The target is a muconolactone Delta-isomerase family protein from unclassified Streptomyces.

Target sequence: MEFLVDMVTSVPDGTSDEAVSQMRAREADRSRQLAAQGHLRRLWRPPLAPGEWRTWGLFSAQDAADLETVLASMPLRVWRHDTVTPLTAHPNDPGTTD
Starting binder, an 88-residue minibinder: MSSKLKKFKEKLKEKLKKYKAESEQQYKIVKQLAENFVEVFEIYEDDKGEELTKESALKQIKYIAKKRGDENLKPVYKLMMEALDEVF

Predicted structure:
């Protein structure tokens, strides 16, 4: 199944820029692993308000419970609120076969 | 890793083993989130070159409490606060 995930990140007060940079690097590494596993399909930057840290992601997982495990494995999850929208296949999707 | 952070990590692992989750999936999520917070604490000590203080740990843990009532975040907060109080 595919899911659109709206990922809003908010860093706690007092967290240094270097700690944020290290977490971003770990997130990038985990994102590459998830992409190799077929779980992370796409990432986009939505329109952002000043200072907003938000990402839209297209994820693939067996079901919603499996997706929650995938999202929990991402380092930034500790600073993030995720809104999940499950997607239904569209008959005209050019990526769909059979 | 400082002596206190090592003890906190060990204490948290003990509490996770005893955690009575409603499902196997909930247990995996709670464990993963708790471990992610430990990694944040490790990064903090590496970045600052200082031992984590109770105050600094509380800032990160209380961030969980400020999030919406995600059912999986409630047990993470509880287990971490218990471990923090026992070690720090």
């Amino acid at each position: 199944m595919e899911f659109l995930v709206d990922m809003v990140t908010s860093v706690p007060d007092g967290t240094s820029d270097e700690a944020v940079s290290q977490m971003r690097a770990r997130e990038a590494d985990r994102s590459r692993q998830l992409a190799a596993q077929g779980h992370l399909r796409r990432l986009w930057r939505p329109p952002l308000a000043p200072g907003e840290w938000r990402t839209w992601g297209l994820f693939s997982a067996q079901d919603a419970a499996d997706l929650e495990t995938v999202l929990a494995s991402m380092p930034l999850r500790v600073w993030r609120h995720d809104t999940v929208t499950p997607l239904t296949a569209h008959p005209n999707d050019p990526g769909t076969t059979d | 890793m400082s002596s206190k952070l090592k003890k906190f990590k060990e204490k948290l692992k003990e509490k996770l083993k005893k955690y009575k989750a409603e499902s196997e999936q909930q247990y995996k999520i709670v464990k993963q989130l708790a471990e992610n917070f430990v990694e944040v604490f490790e990064i903090y000590e590496d970045d600052k070159g200082e031992e984590l203080t109770k105050e600094s740990a509380l800032k990160q843990i209380k961030y969980i409490a400020k999030k919406r009532g995600d059912e999986n975040l409630k047990p993470v907060y509880k287990l971490m606060m218990e471990a923090l109080d026992e070690v720090f």

Structures and effects alike are computed, not measured: each effect comes from comparing how a structure prediction model rates the interfaces.

The starting design is the first baseline. Lys59 is on helix 3 of the binder. What does the swap K59H do?

Prediction: Binding is essentially unchanged, and the baseline stays as it is. Lys59 makes only slight contact with the target's Pro12 and Asp13. His59 settles against Asp13 and hydrogen-bonds to its backbone. This local gain brings no overall benefit, perhaps because the spot lies at the edge of the interface.

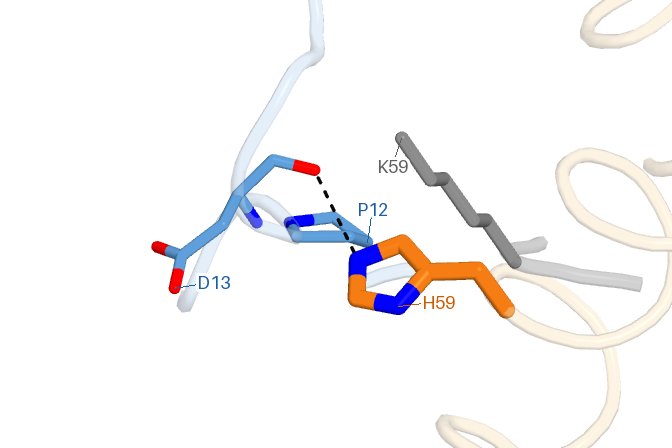
The swap K59H, with the old side chain gray, the new one orange, and the target's Pro12 and Asp13 blue. Here and below, any dashes link polar atoms that lie close in one sampled model; the text goes by what most predictions agree on, which may be fewer bonds.

Val40 is on binder helix 2. What happens when it becomes a larger nonpolar residue, in the swap V40L?

Prediction: The modelled interaction gets stronger, and V40L joins the baseline. Val40 touches the target's Met23; Leu40 keeps that contact and reaches Trp79 as well. Elsewhere, binder residues Gln25 and Gln60 lose hydrogen bonds, while Gln25 gains contact with Thr69. The extra nonpolar surface of leucine probably outweighs those losses.

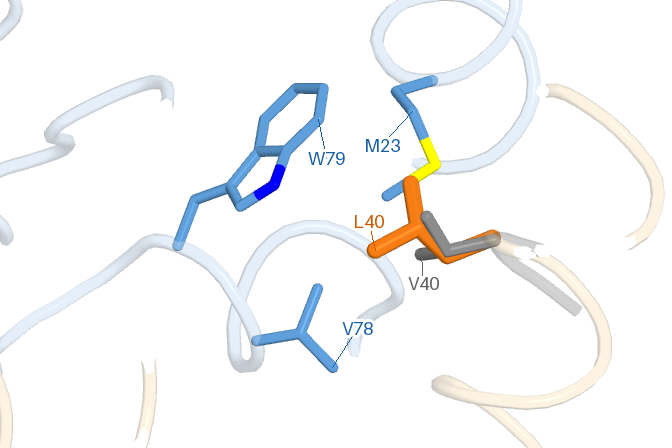
The swap V40L beside the target's Met23, Val78 and Trp79.

The next mutant makes two swaps on helix 2, I29N and L40F. One puts a polar side chain in place of a nonpolar one; the other brings in an aromatic ring. How does the pair fare?

Prediction: There is a large predicted loss, so neither swap is kept. In the baseline, Ile29 lies against the target's Glu68, Thr69 and Ala72, and Leu40 against Met23 and Trp79. The model cannot place either new side chain reliably. Polar asparagine may suit Ile29's place poorly, but the pair doesn't show which swap does the harm.

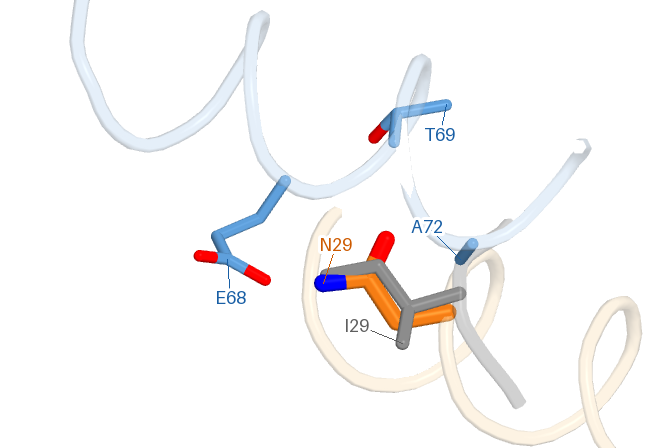
The swap I29N beside the target's Glu68, Thr69 and Ala72.

Ile43 is further along helix 2. Can a tyrosine take its place, in the swap I43Y?

Prediction: Binding is greatly reduced, and Ile43 stays. Ile43 nestles among the target's Ala19, Gln22, Met23 and Arg26. With Tyr43, the model finds no trustworthy arrangement at the interface. A likely reason is size: the bulky ring may not fit where isoleucine does.

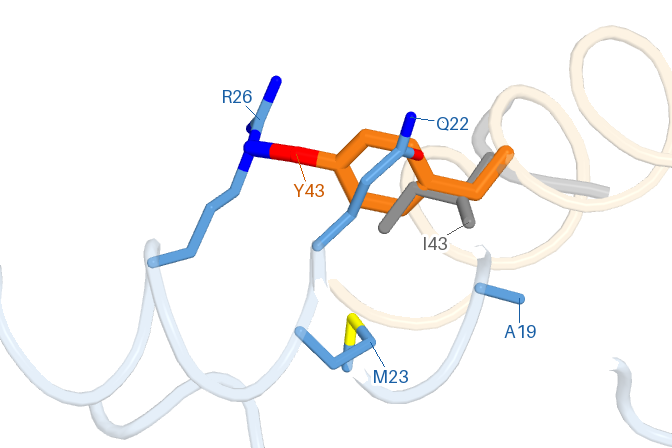
The swap I43Y beside the target's Ala19, Gln22, Met23 and Arg26.

Back at position 40, what if the baseline's leucine becomes tyrosine, in the swap L40Y?

Prediction: The modelled interaction gets weaker, and Leu40 remains. Tyr40 still touches the target's Met23 and Trp79, and adds Val78. Binder residues Asp47 and Lys48 also pick up contacts, with Ala19 and the backbone of Gly14, while Gln25 loses Thr69. More contacts do not mean a better interface here; the larger, more polar side chain may simply fit less well.

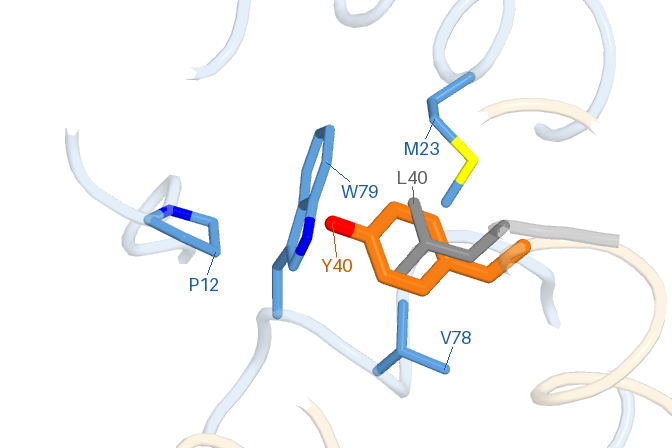
The swap L40Y beside the target's Pro12, Met23, Val78 and Trp79.

Another mutant pairs K28N with I43L, both on helix 2. The first removes a positive charge; the second keeps a nonpolar side chain but changes its shape. What is the result?

Prediction: Binding is predicted to fall sharply, and the baseline is unchanged. Lys28 only grazes the target's Thr69, whereas Ile43 has broad contact with Ala19, Gln22, Met23 and Arg26. Neither replacement gets a dependable position. The shape of isoleucine may matter at 43, though the loss cannot be assigned to either swap alone.

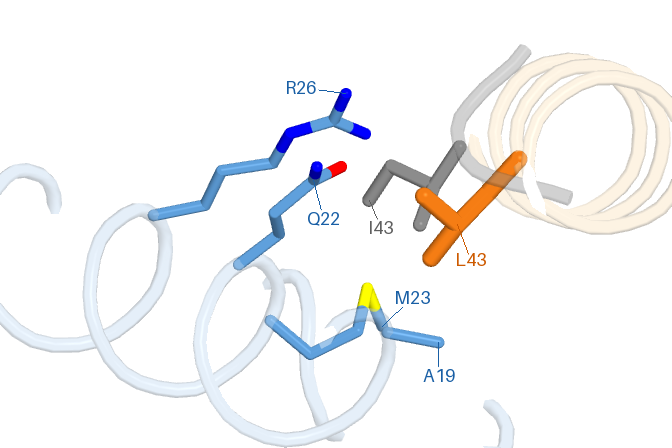
The swap I43L beside the target's Ala19, Gln22, Met23 and Arg26.

Now L40D places a negative charge on helix 2, while R68I removes a positive one from a binder loop. Do they help together?

Prediction: No; the predicted loss is large, and both are dropped. Leu40 rests on the target's Met23 and Trp79. Arg68 hydrogen-bonds to the backbone of Arg77 and Arg80, but its charge also sits near the like charge of Arg77. The model loses a reliable placement for both new residues. A charged aspartate is probably a poor substitute for leucine beside Met23 and Trp79, but R68I is not tested separately.

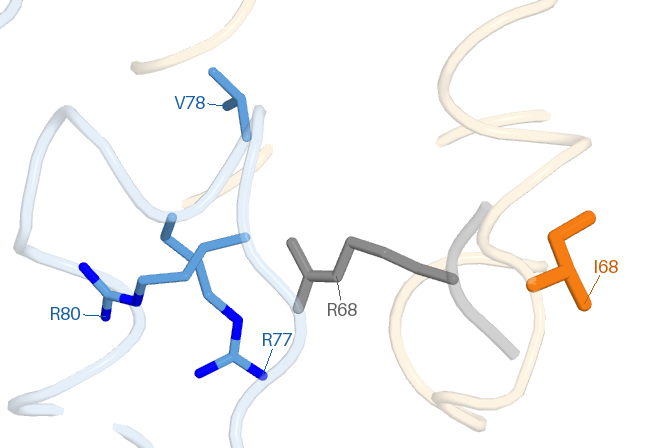
The swap R68I beside the target's Arg77, Val78 and Arg80.

On helix 2, Q25E adds a negative charge and F37Q trades an aromatic ring for a polar side chain. What does this mutant do?

Prediction: Binding is far weaker in the model, so Gln25 and Phe37 stay. Gln25 lies along the target's Ala65 and Thr69, and Phe37 covers Val78. Neither new side chain is placed with any certainty. Losing a nonpolar partner for Val78 may contribute, but the two swaps cannot be separated.

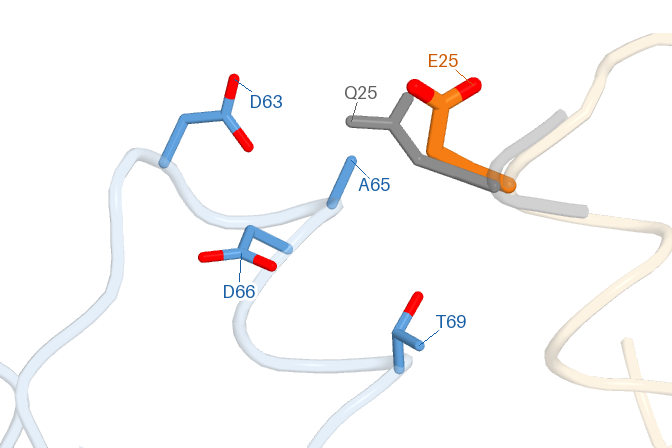
The swap Q25E beside the target's Asp63, Ala65, Asp66 and Thr69.

R68I returns, this time with L73Y, which puts an aromatic residue on helix 4. What does this pair do to the baseline?

Prediction: Predicted binding is improved, and both swaps are carried forward. Arg68 gives up its hydrogen bonds to the backbone of the target's Arg77 and Arg80, and Ile68 has no lasting contact. Leu73 had none either, but Tyr73 hydrogen-bonds to Arg77. Taking a positive charge away from Arg77 may also help; the pair leaves each share unknown.

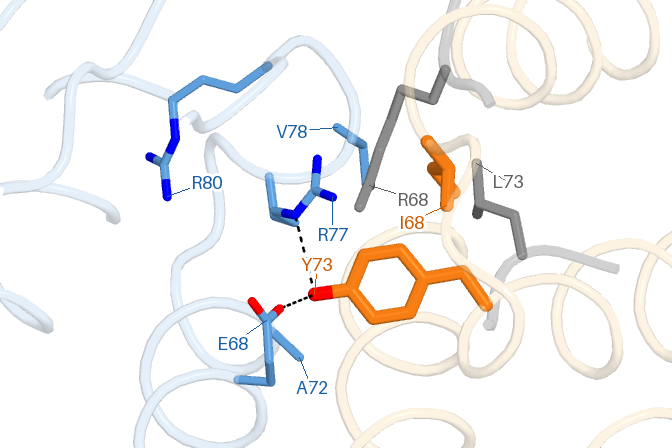
The swaps R68I and L73Y beside the target's Glu68, Ala72, Arg77, Val78 and Arg80.

Consider L40I on helix 2 with K59R on helix 3. Each keeps the general character of the original residue. Is the mutant equivalent to the baseline?

Prediction: Far from it: there is a large predicted loss, and neither swap is kept. Yet Ile40 touches the same target residues as Leu40, namely Met23, Val78 and Trp79, and Arg59 gains a hydrogen bond to the backbone of Asp13. Binder residue Ile64 does lose Val78, but the contacts do not really explain so large a drop.

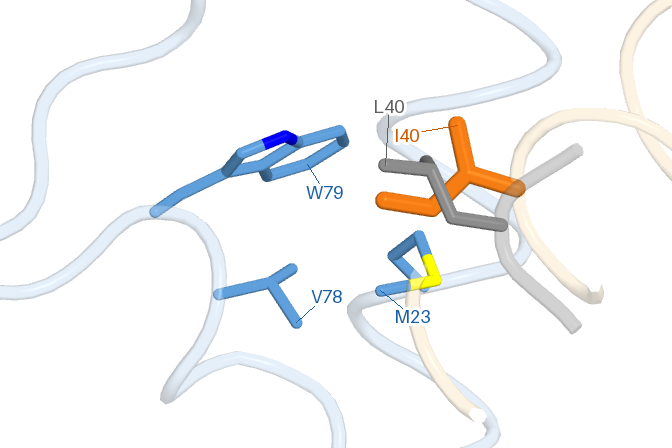
The swap L40I beside the target's Met23, Val78 and Trp79.

Tyr63 is on helix 3. What if a flexible, positively charged side chain replaces its ring, in the swap Y63K?

Prediction: The modelled interaction weakens, and Tyr63 is retained. Tyr63 hydrogen-bonds to the backbone of the target's Ser10 and lies against Ser10 and Pro12. Lys63 keeps only Pro12. Losing the aromatic ring and its link to Ser10 is a reasonable explanation.

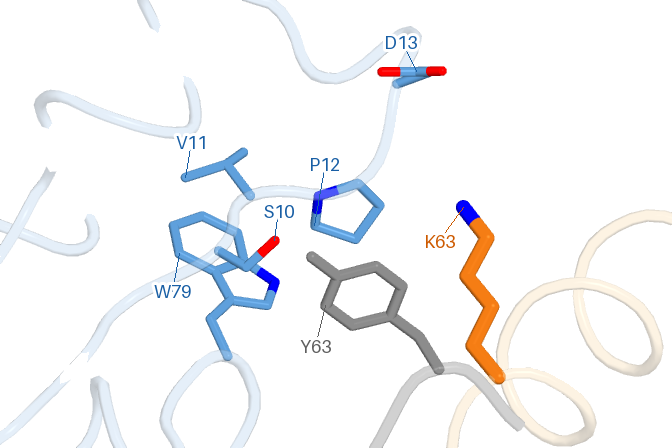
The swap Y63K beside the target's Ser10, Val11, Pro12, Asp13 and Trp79.

The next mutant combines Q32G, which strips a helix 2 residue of its side chain, with G69T, which adds one in a loop. What follows?

Prediction: There is a large predicted gain, and both swaps enter the baseline. This is surprising locally: Gln32 covers the target's Ala72 and Ser73, while Gly32 keeps only a light touch on Ala72, and position 69 has no steady contact before or after. Elsewhere, Ile64 gains Arg80, Ile68 gains Arg77 and Tyr73 gains Ala72. These shifts may contribute, but the direct contacts do not explain the gain, and neither swap can claim it.

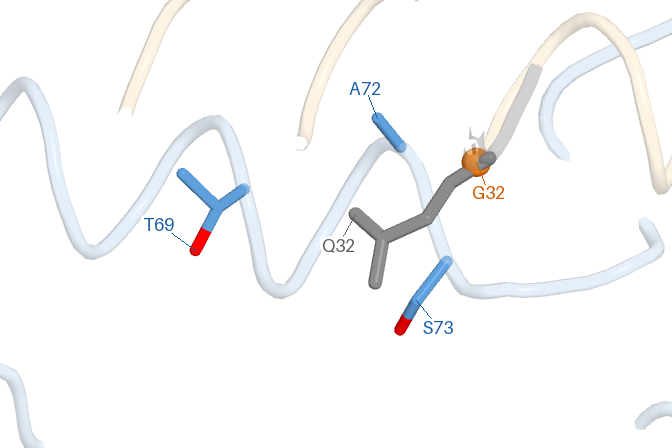
The swap Q32G beside the target's Thr69, Ala72 and Ser73.

Can a smaller aromatic residue do the job of Tyr63, in the swap Y63H?

Prediction: Binding stays about level, and the baseline keeps Tyr63. His63 preserves the hydrogen bond to the backbone of the target's Ser10 and the contact with Pro12, and adds a bond to Ser10's side chain. Histidine, also aromatic and able to hydrogen-bond, seems a fair stand-in.

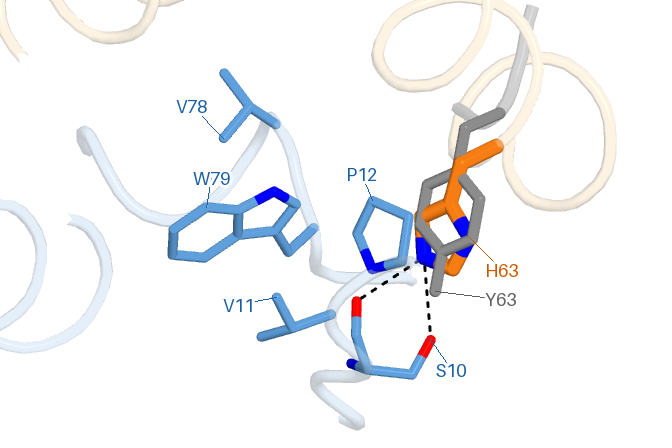
The swap Y63H beside the target's Ser10, Val11, Pro12, Val78 and Trp79.

Asp70 is in a binder loop. Does lengthening it while keeping its charge, in the swap D70E, matter?

Prediction: Very much: predicted binding drops steeply, and Asp70 stays. Asp70 sits near the like charge of the target's Glu68, and Glu70 has no steady contact, so relief might have been expected. Instead, Leu40 and Leu33 lose Val78 and Ile64 loses Arg80, though Leu33 gains Ala72. Why one longer side chain should cost so much is unclear.

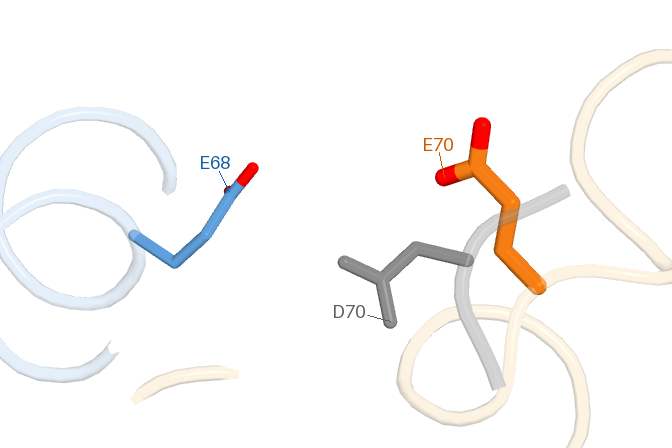
The swap D70E beside the target's Glu68.

Ile64 is on helix 3. What happens if most of its side chain is removed, in the swap I64A?

Prediction: Little changes overall, and Ile64 remains in the baseline. Ala64 keeps the target's Val78 but loses Trp79 and Arg80, and Leu33 loses Val78. Meanwhile, binder residue Tyr44 gains contact with Thr15 and Ala19. These new contacts may offset the smaller side chain.

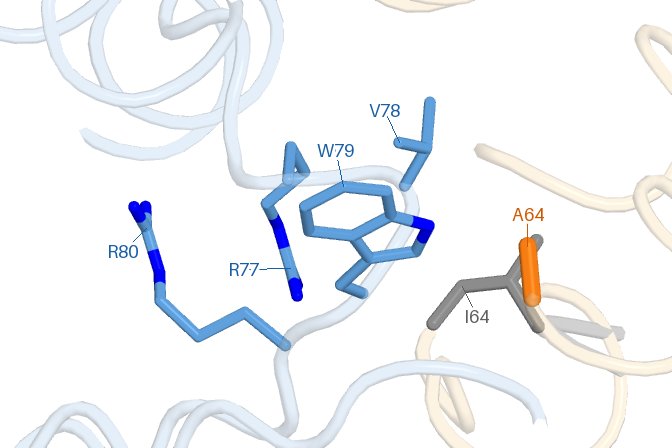
The swap I64A beside the target's Arg77, Val78, Trp79 and Arg80.

Finally for this baseline, L33H on helix 2 is joined by Y73K on helix 4. How does the mutant compare?

Prediction: The modelled interaction is much weaker, and both swaps are rejected. His33 trades the target's Val78 for Ala72 while keeping Arg77. Tyr73 hydrogen-bonds to Glu68 and Arg77, but Lys73 merely lies near Arg77, where like charges probably repel. The share of each swap is unknown.

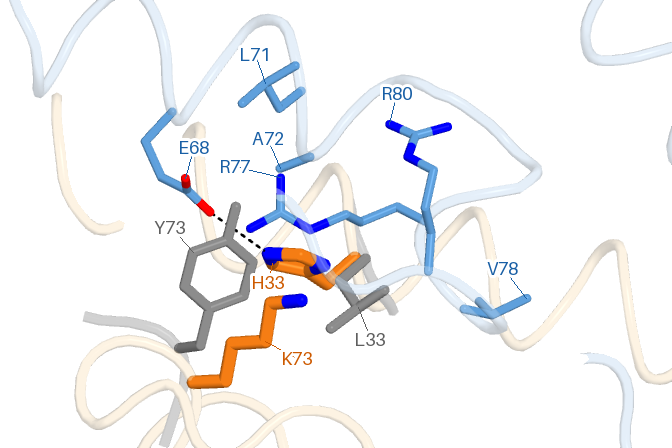
The swaps Y73K and L33H beside the target's Glu68, Leu71, Ala72, Arg77, Val78 and Arg80.

The best design overall is therefore the baseline carrying V40L, R68I, L73Y, Q32G and G69T, with binding predicted to be far stronger than at the start.

Final binder sequence: MSSKLKKFKEKLKEKLKKYKAESEQQYKIVKGLAENFVELFEIYEDDKGEELTKESALKQIKYIAKKITDENYKPVYKLMMEALDEVF

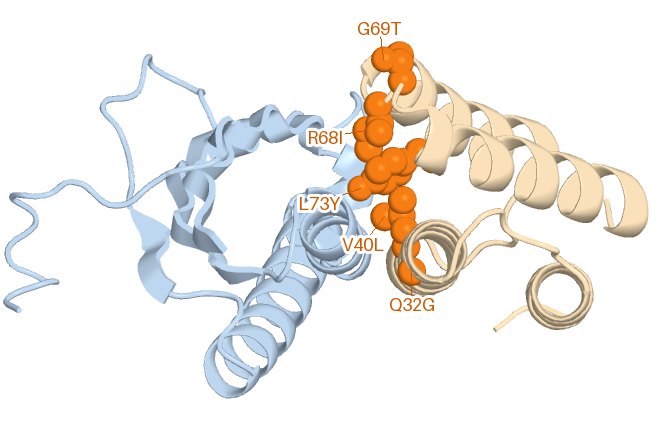
The whole final complex, with the target pale blue, the binder pale orange, and side chains that differ from the start shown as orange spheres.

What does this target want from a binder? The predictions favor a nonpolar stripe on helix 2. Leucine is the best residue tried at 40, facing Met23, Val78 and Trp79; tyrosine is worse there, and the other replacements failed only in pairs. Isoleucine suits 43, where tyrosine fails alone. Keeping Ile29, Leu33 and Phe37 nonpolar is prudent, though their swaps were never isolated.

Around that stripe, position 63 favors an aromatic residue that can bond to Ser10: tyrosine or histidine, not lysine. Tyrosine at 73 looks useful beside Glu68 and Arg77, and extra positive charge near Arg77 looks unwise, although both hints come from paired swaps. Asp70 is best left alone, for reasons the contacts do not show. Position 64 tolerates trimming, as 59 tolerates histidine. Glycine at 32 with threonine at 69 is favored only as a pair.